Side-chain replacements in a minibinder against a UPF0342 protein

The site on UPF0342 protein SAMN02745249_01401, from Carnobacteriaceae, poses a problem of mixed chemistry. Its helices display aromatic and aliphatic side chains among glutamines and charged residues, so a binder has to cover nonpolar surface while leaving polar groups either solvated or paired.

Target sequence: MANIYDTANQLEGELREAEQYKALAKAYEEIRADEAASEVLTEFQALQQTLYEKQQAGEEISEEEALQAQNVSGKMTENELTMELMEKERALNQVLNDINGIIMKPVQDIYQG

Starting minibinder, 63 residues: QSMAEVLMDMGESLIRRAEEEGDPEEVEEARRNKEEAERTGPGFAILRFIIQAALALILARSR

Computed backbone of the complex, before any changes:
């Protein structure tokens, strides 16, 4: 009888073969090959890191930062490759959320009685 | 704590304040963005949620 950790490792392998996983990996490869898309993604990632650091430090985001974040968000939606990345991230995240919902059912049953 | 969880916490703090003080139209948009972020998980949706929640507070203060 396989234990739950063996099942989890098998799930990892199956997830790596999933269409949504491969599509996201491909979207990243395409961005890395395109200079303009790479610059937009880098700007987006830098913004995420800045917000992360501010949250950890208990600092508030400024009006200037919020407006810059909106500008970066617009660039992500205007570039075809970063739009594809966002769509593929959404698709994979849906799969991950569905799996998590299944896994959490027994835990939720305990708490909800 | 993951990057996504930390950023989601930021957005939740902002929307909680915005629901008390913020511009009603921007708060409603922030609620929609929060639901999208919860449904789709990490990435761009969380940033959009944070932005909209912050704007709700900023616009209310500028009145």
């Amino acid at each position: 009888m396989a234990n739950i950790y063996d099942t989890a490792n098998q799930l990892e392998g199956e997830l790596r073969e999933a269409e949504q996983y491969k599509a996201l990996a491909k979207a990243y490869e395409e961005i890395r090959a395109d200079e303009a898309a790479s610059e937009v993604l880098t700007e987006f990632q830098a913004l995420q890191q800045t917000l992360y650091e501010k949250q950890q430090a208990g600092e508030e985001i400024s009006e200037e930062e919020a407006l810059q974040a909106q500008n970066v968000s617009g660039k992500m939606t205007e570039n075809e490759l970063t739009m594809e990345l966002m769509e593929k991230e959404r698709a994979l995240n849906q799969v991950l959320n569905d799996i998590n919902g299944i896994i959490m059912k027994p835990v939720q049953d305990i708490y909800q009685g | 704590q993951s990057m996504a969880e930390v950023l989601m916490d930021m957005g939740e703090s902002l929307i909680r304040r915005a629901e008390e003080e913020g511009d009603p139209e921007e708060v409603e948009e922030a609620r929609r963005n929060k639901e999208e972020a919860e449904r789709t998980g990490p990435g761009f949706a969380i940033l959009r949620f944070i932005i909209q929640a912050a704007l709700a507070l900023i616009l209310a203060r500028s009145r």

All structures and binding effects here come from computer modelling rather than measurement.

At the start, the binder's first helix lays Met3, Val6, Leu7 and Met10 along the target stretch from Gln48 to Gln56. Its second helix reaches target Arg90 and Asn93, and its third sets Phe44, Leu47, Ile51 and Ile58 against the target's helices. Each design is built on and compared with the working design, meaning the best so far.

R61G, placed in the starting sequence, leaves predicted binding about where it was. Neither arginine nor glycine holds a steady target contact from this position near the end of the third helix, which probably explains the indifference. Binder Ile50 picks up a contact with target Leu51 to no evident benefit, and the replacement is not kept.

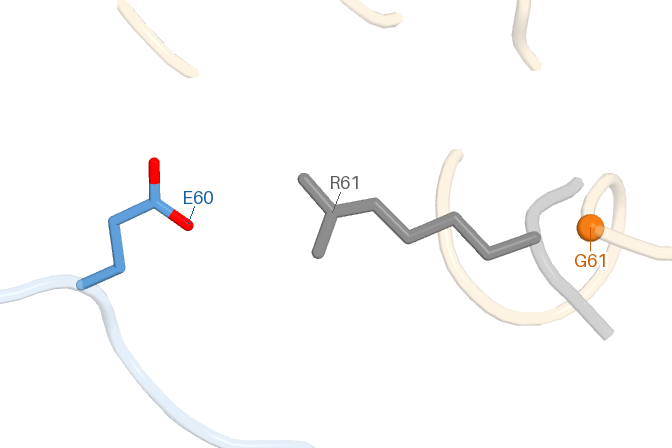
R61G with target Glu60, showing the old side chain in gray, the new residue in orange and the target in blue. The close-ups each come from a single predicted structure, whose polar contacts are dashed; the description keeps to bonds found in a majority of the models.

For L7D, the computed call on binding is strongly unfavorable. Binder Leu7 rests against target Gln48, Leu51 and Tyr52, whereas with aspartate the binder cannot be placed reliably on the target. The likely cause is the cost of stripping water from a carboxylate to put it beside a leucine and an aromatic ring. Leu7 stays.

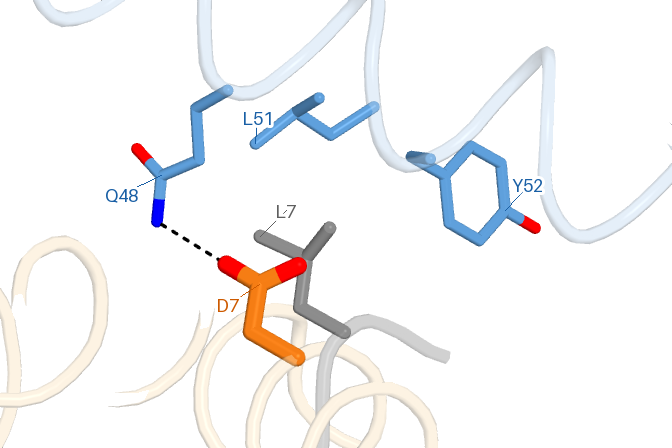
L7D with target Gln48, Leu51 and Tyr52.

L7M+F44I weakens predicted binding. It alters both the leucine just examined and binder Phe44, whose ring sits among target Phe44, Ser73, Met76, Thr77 and Met86. The resulting complex is too uncertain to assign new contacts. Isoleucine may fill the ring's space poorly, or flexible methionine may fit less well than leucine, but the effects cannot be separated. Both are dropped.

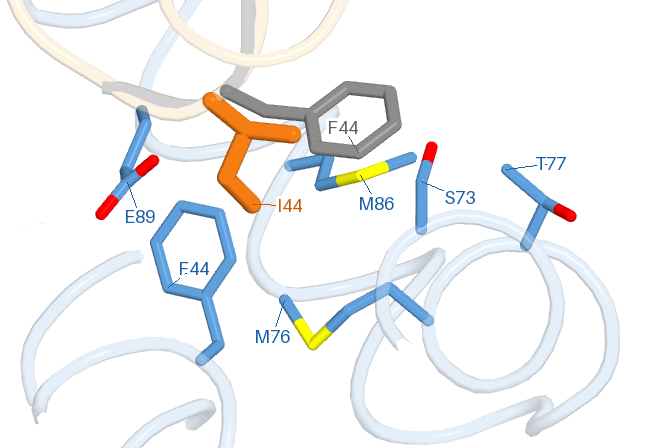
F44I with target Phe44, Ser73, Met76, Thr77 and Met86.

L47I, introduced into the working design, shifts modelled binding favorably. In the third helix, the leucine touches target Phe44 and Leu47; the isoleucine touches target Phe44 and Gln48, and binder Ile50 now meets target Leu51. That last contact also appears with R61G, so it is unlikely to be the whole explanation. Branching closer to the backbone may simply fit this surface better. L47I is carried forward.

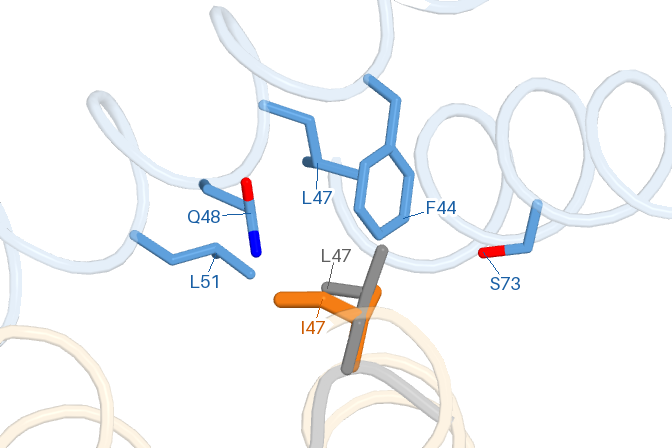
L47I with target Phe44, Leu47, Gln48 and Leu51.

D9E+G43M is evaluated for its effect on binding, and the prediction is favorable. Binder position 9, in the first helix, only grazes target Gln55 with either acid. In the third helix, Gly43 hardly reaches target Phe44 and Gln48, while methionine lies against both. Added nonpolar burial is a plausible source of the gain, although neither replacement is tested alone. Both join the working design.

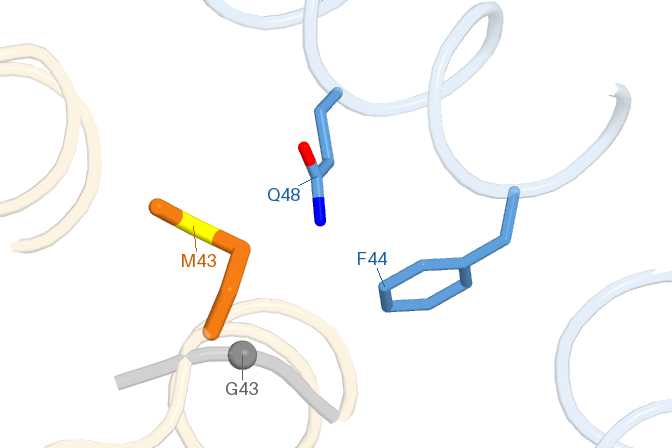
G43M with target Phe44 and Gln48.

M10G is predicted to weaken binding. Binder Met10 spans target Leu51, Lys54 and Gln55, and glycine retains only a faint touch on Gln55. Elsewhere, binder Phe44 loses target Met76 and binder Ile50 loses target Leu51, though the backbone of binder Gly41 gains a hydrogen bond to target Asn93. Glycine probably leaves a gap and may also loosen the helix, so Met10 stays.

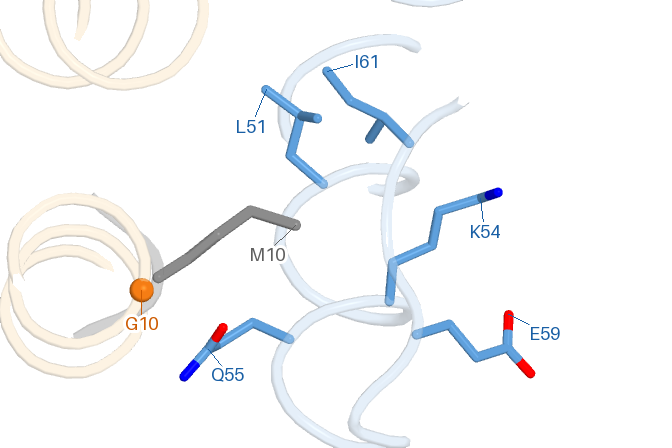
M10G with target Leu51, Lys54, Gln55 and Ile61.

P42R, placed in the working design, shifts computed binding sharply for the worse. Binder Pro42, in the loop before the third helix, leans on target Glu89. Arginine instead lies against target Arg90, bringing two positive charges together, and Arg90 loses its salt bridge to binder Glu36 and its packing with binder Thr40. Repulsion and bulk may both contribute. New contacts from binder Ile47 and Leu55 to target Leu47 and Ala66 do not compensate, and proline is retained.

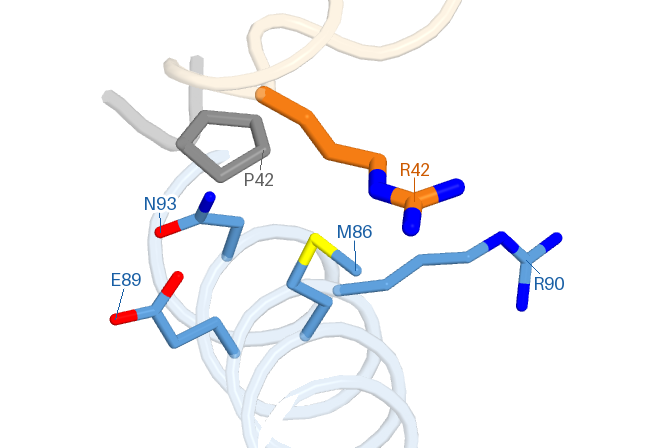
P42R with target Met86, Glu89, Arg90 and Asn93.

For F44W, the predicted effect on binding is neutral. Tryptophan keeps the contacts with target Phe44 and Met86 but gives up Ser73, Met76 and Thr77, reaching target Arg90 and hydrogen bonding to Glu89 instead. The exchange appears roughly even, suggesting that either aromatic ring can serve here. The working design keeps phenylalanine.

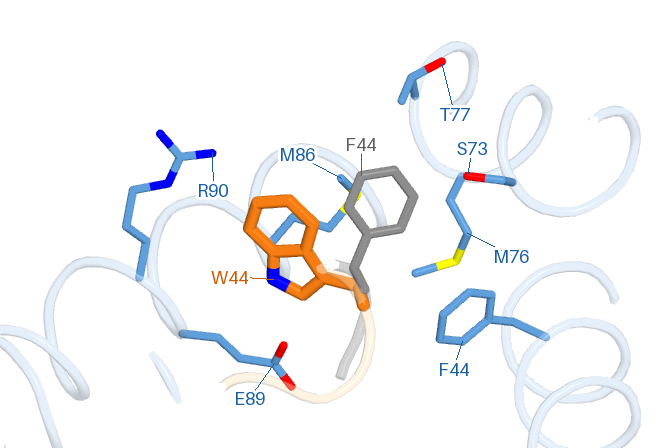
F44W with target Phe44, Ser73, Met76, Thr77, Met86, Glu89 and Arg90.

I51Q greatly weakens modelled binding. From the middle of the third helix, binder Ile51 covers target Ala69 and Gln70, while glutamine holds only Gln70. Binder Phe44 also loses target Ser73, although binder Leu14 gains target Ile61. A polar amide seems a poor substitute for a branched hydrocarbon next to the alanine's methyl group. The replacement is set aside.

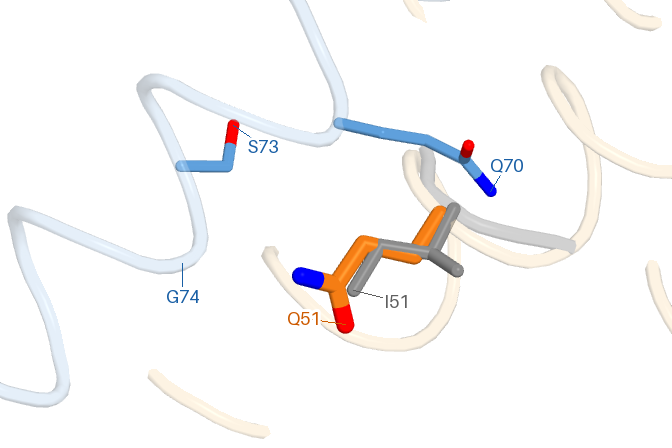
I51Q with target Gln70, Ser73 and Gly74, the old binder overlaid on the new pose.

M10L+L55I moves the working design's predicted binding in an unfavorable direction. Binder Leu10 keeps target Leu51 and Gln55 and trades Lys54 for Ile61. In the third helix, Leu55 skims target Ala66, Leu67 and Gln70, and isoleucine skims only Gln70. Binder Thr40 adds a backbone hydrogen bond to target Asn97. These modest changes do not clearly explain the loss or assign it to one replacement, and neither is kept.

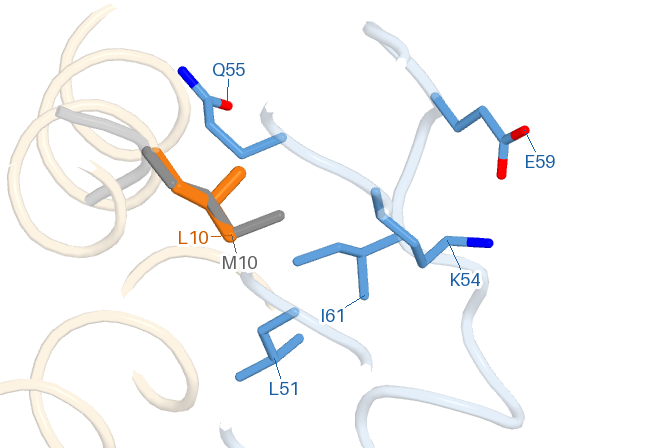
M10L with target Leu51, Lys54, Gln55 and Ile61.

M43S+F44K is assessed next, and the computed call is unfavorable. The binder adopts a different pose. Ser43 leaves the methionine's partners, target Phe44 and Gln48, to touch target Met86 and hydrogen bond with Glu87. Lys44 gives up the ring's contacts and merely brushes target Met83. The two nonpolar side chains together probably help seat the third helix, and the working design retains them.

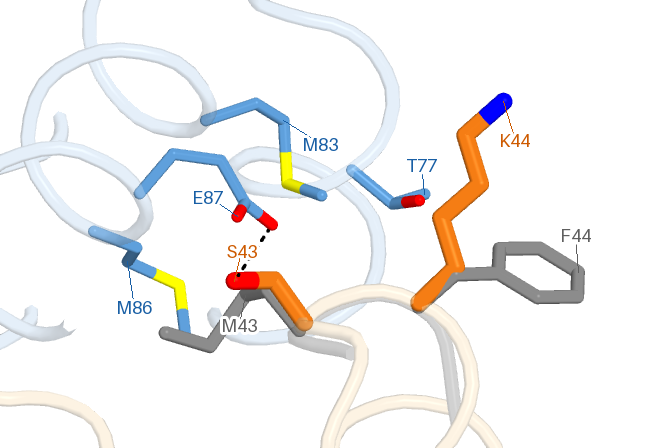
M43S+F44K with target Thr77, Met83, Met86 and Glu87, the old binder overlaid on the new pose.

M10S+P42Y is expected to weaken binding severely. Binder Ser10 touches and hydrogen bonds to target Gln55 but lacks methionine's reach to Leu51 and Lys54. Binder Tyr42 lies on target Arg90 and Asn93, where proline meets Glu89. Lost nonpolar coverage would agree with M10G, and a bulky loop residue would agree with P42R, but their shares are unknown. The pair is dropped.

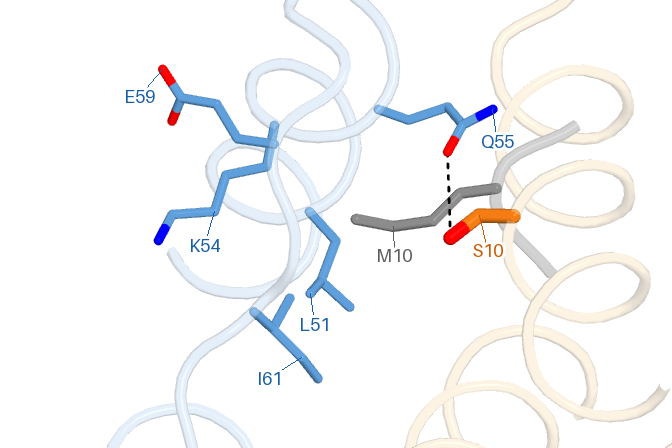
M10S with target Leu51, Lys54, Gln55 and Ile61.

V6R+M43I, placed in the working design, shifts predicted binding unfavorably. Binder Val6 fits against target Tyr52, Gln55 and Gln56, and arginine keeps only Tyr52. Binder Ile43 holds target Gln48 but loses methionine's contact with target Phe44. Packing thins at both positions, and a new backbone hydrogen bond from binder Gly41 to target Asn93 apparently cannot make up for it. Neither replacement is kept.

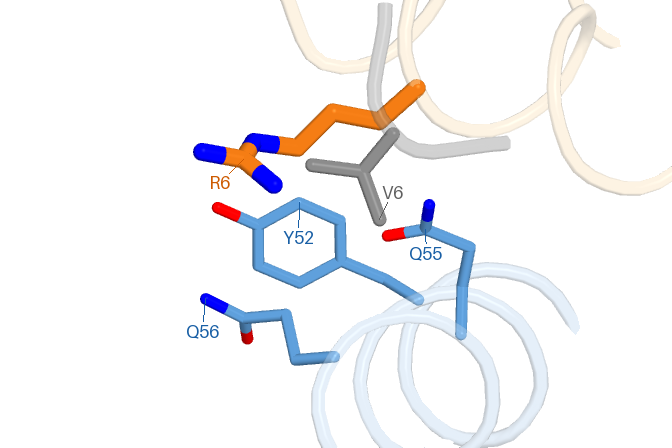
V6R with target Tyr52, Gln55 and Gln56.

For V6S+M43I, the modelled call on binding is neutral. Binder Ile43 again meets only target Gln48, while Ser6 touches target Tyr52 and hydrogen bonds to Gln56. Binder Glu9 gains a hydrogen bond to target Gln55, and binder Ile50 loses target Leu51. Because the previous design shares M43I, the difference points to position 6, where a small side chain seems to suit the neighboring glutamines better than a long, charged one. The working design is unchanged.

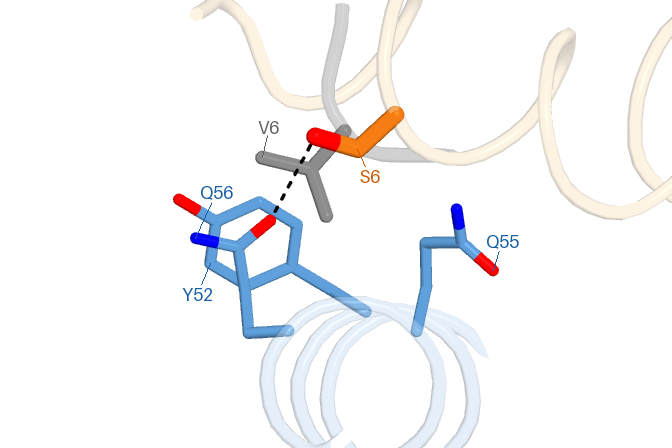
V6S with target Tyr52, Gln55 and Gln56.

I15L+P42T greatly improves predicted binding. Binder position 15, in the first helix, has no persistent target contact before or after. Binder Thr42 keeps proline's contact with target Glu89 and adds Arg90, and the backbone of binder Gly41 hydrogen bonds to target Asn93. That bond also occurs in designs that fare worse, so it is not sufficient alone. Threonine may let the loop settle more closely, and leucine may help the binder's own fold, but neither effect is isolated. Both are carried forward.

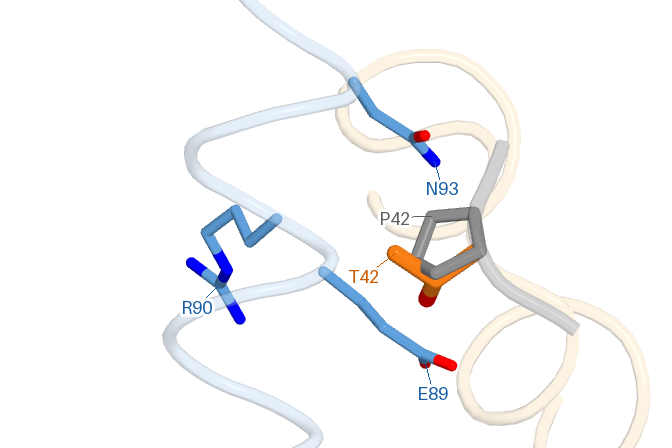
P42T with target Glu89, Arg90 and Asn93.

T42E, introduced into this new working design, produces a large unfavorable shift in computed binding. Glutamate stays against target Arg90 and forms a salt bridge with it, yet loses threonine's contact with target Glu89. Since arginine also fares badly here, the sign of the charge cannot be the whole story. A long, charged side chain may be hard to accommodate beside an adjacent acid and base. Thr42 stays.

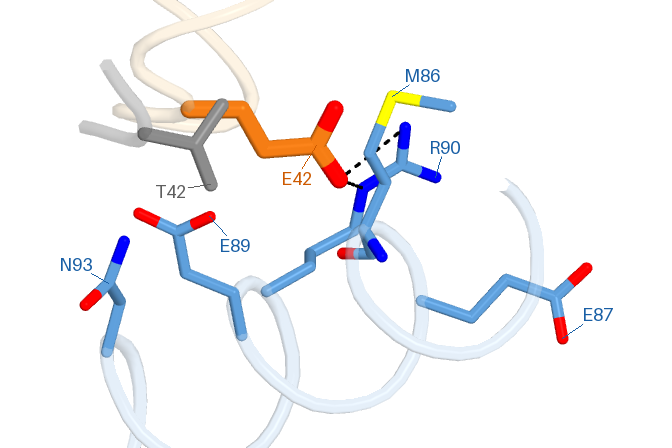
T42E with target Glu87, Glu89, Arg90 and Asn93.

M10F is evaluated for its effect on binding, and the prediction is neutral. Binder Met10 now contacts target Leu51, Gln55 and Ile61. Phenylalanine keeps these and adds Lys54, while binder Ala54 also reaches target Ile61. The extra contacts bring no clear gain, perhaps because methionine already covers the useful surface, and the replacement is not adopted.

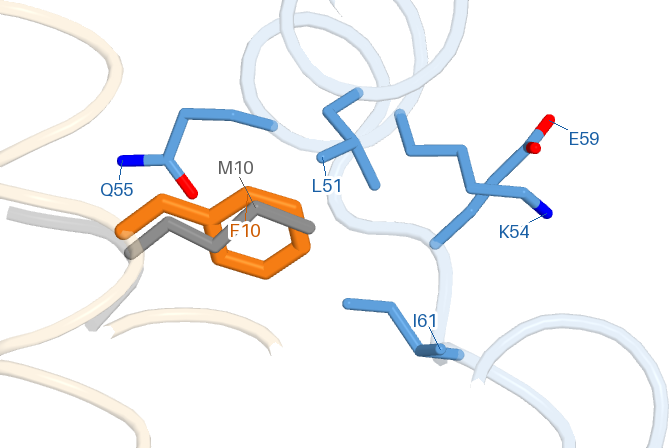
M10F with target Leu51, Lys54, Gln55 and Ile61.

The best design overall is D9E+I15L+P42T+G43M+L47I. Its predicted binding is far better than that of the start, and its interface is modelled with confidence.

Final sequence: QSMAEVLMEMGESLLRRAEEEGDPEEVEEARRNKEEAERTGTMFAIIRFIIQAALALILARSR

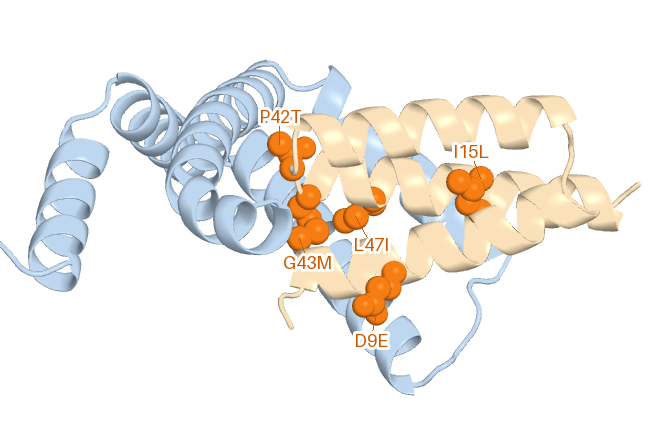
The whole final complex, with the target pale blue, the binder pale orange and the side chains that differ from the start as orange spheres.

Against this target, the predictions favor a nonpolar face shared between two binder helices. On the first, they favor Leu7 against target Leu51 and Tyr52, and a large hydrophobic residue at position 10, either methionine or phenylalanine. Position 6 appears to suit something small, such as valine or serine. On the third helix, they favor an aromatic ring at position 44 by target Phe44 and Met86, isoleucine at 47, and Ile51 over target Ala69 and Gln70. Binder Met43 extends this face, though its support comes only from paired replacements. Binder Met3, Ile50 and Ile58 add packing and binder Arg17 pairs with target Glu60, but none of these is varied.

In the loop facing target Glu89, Arg90 and Asn93, the predictions favor a compact, uncharged residue at binder position 42, with threonine doing best in the company of Leu15. They disfavor long, charged side chains there, even one that forms a salt bridge. They also argue against removing the side chain at position 10, and against polar or charged replacements at position 7, at 51, or at 43 and 44 together.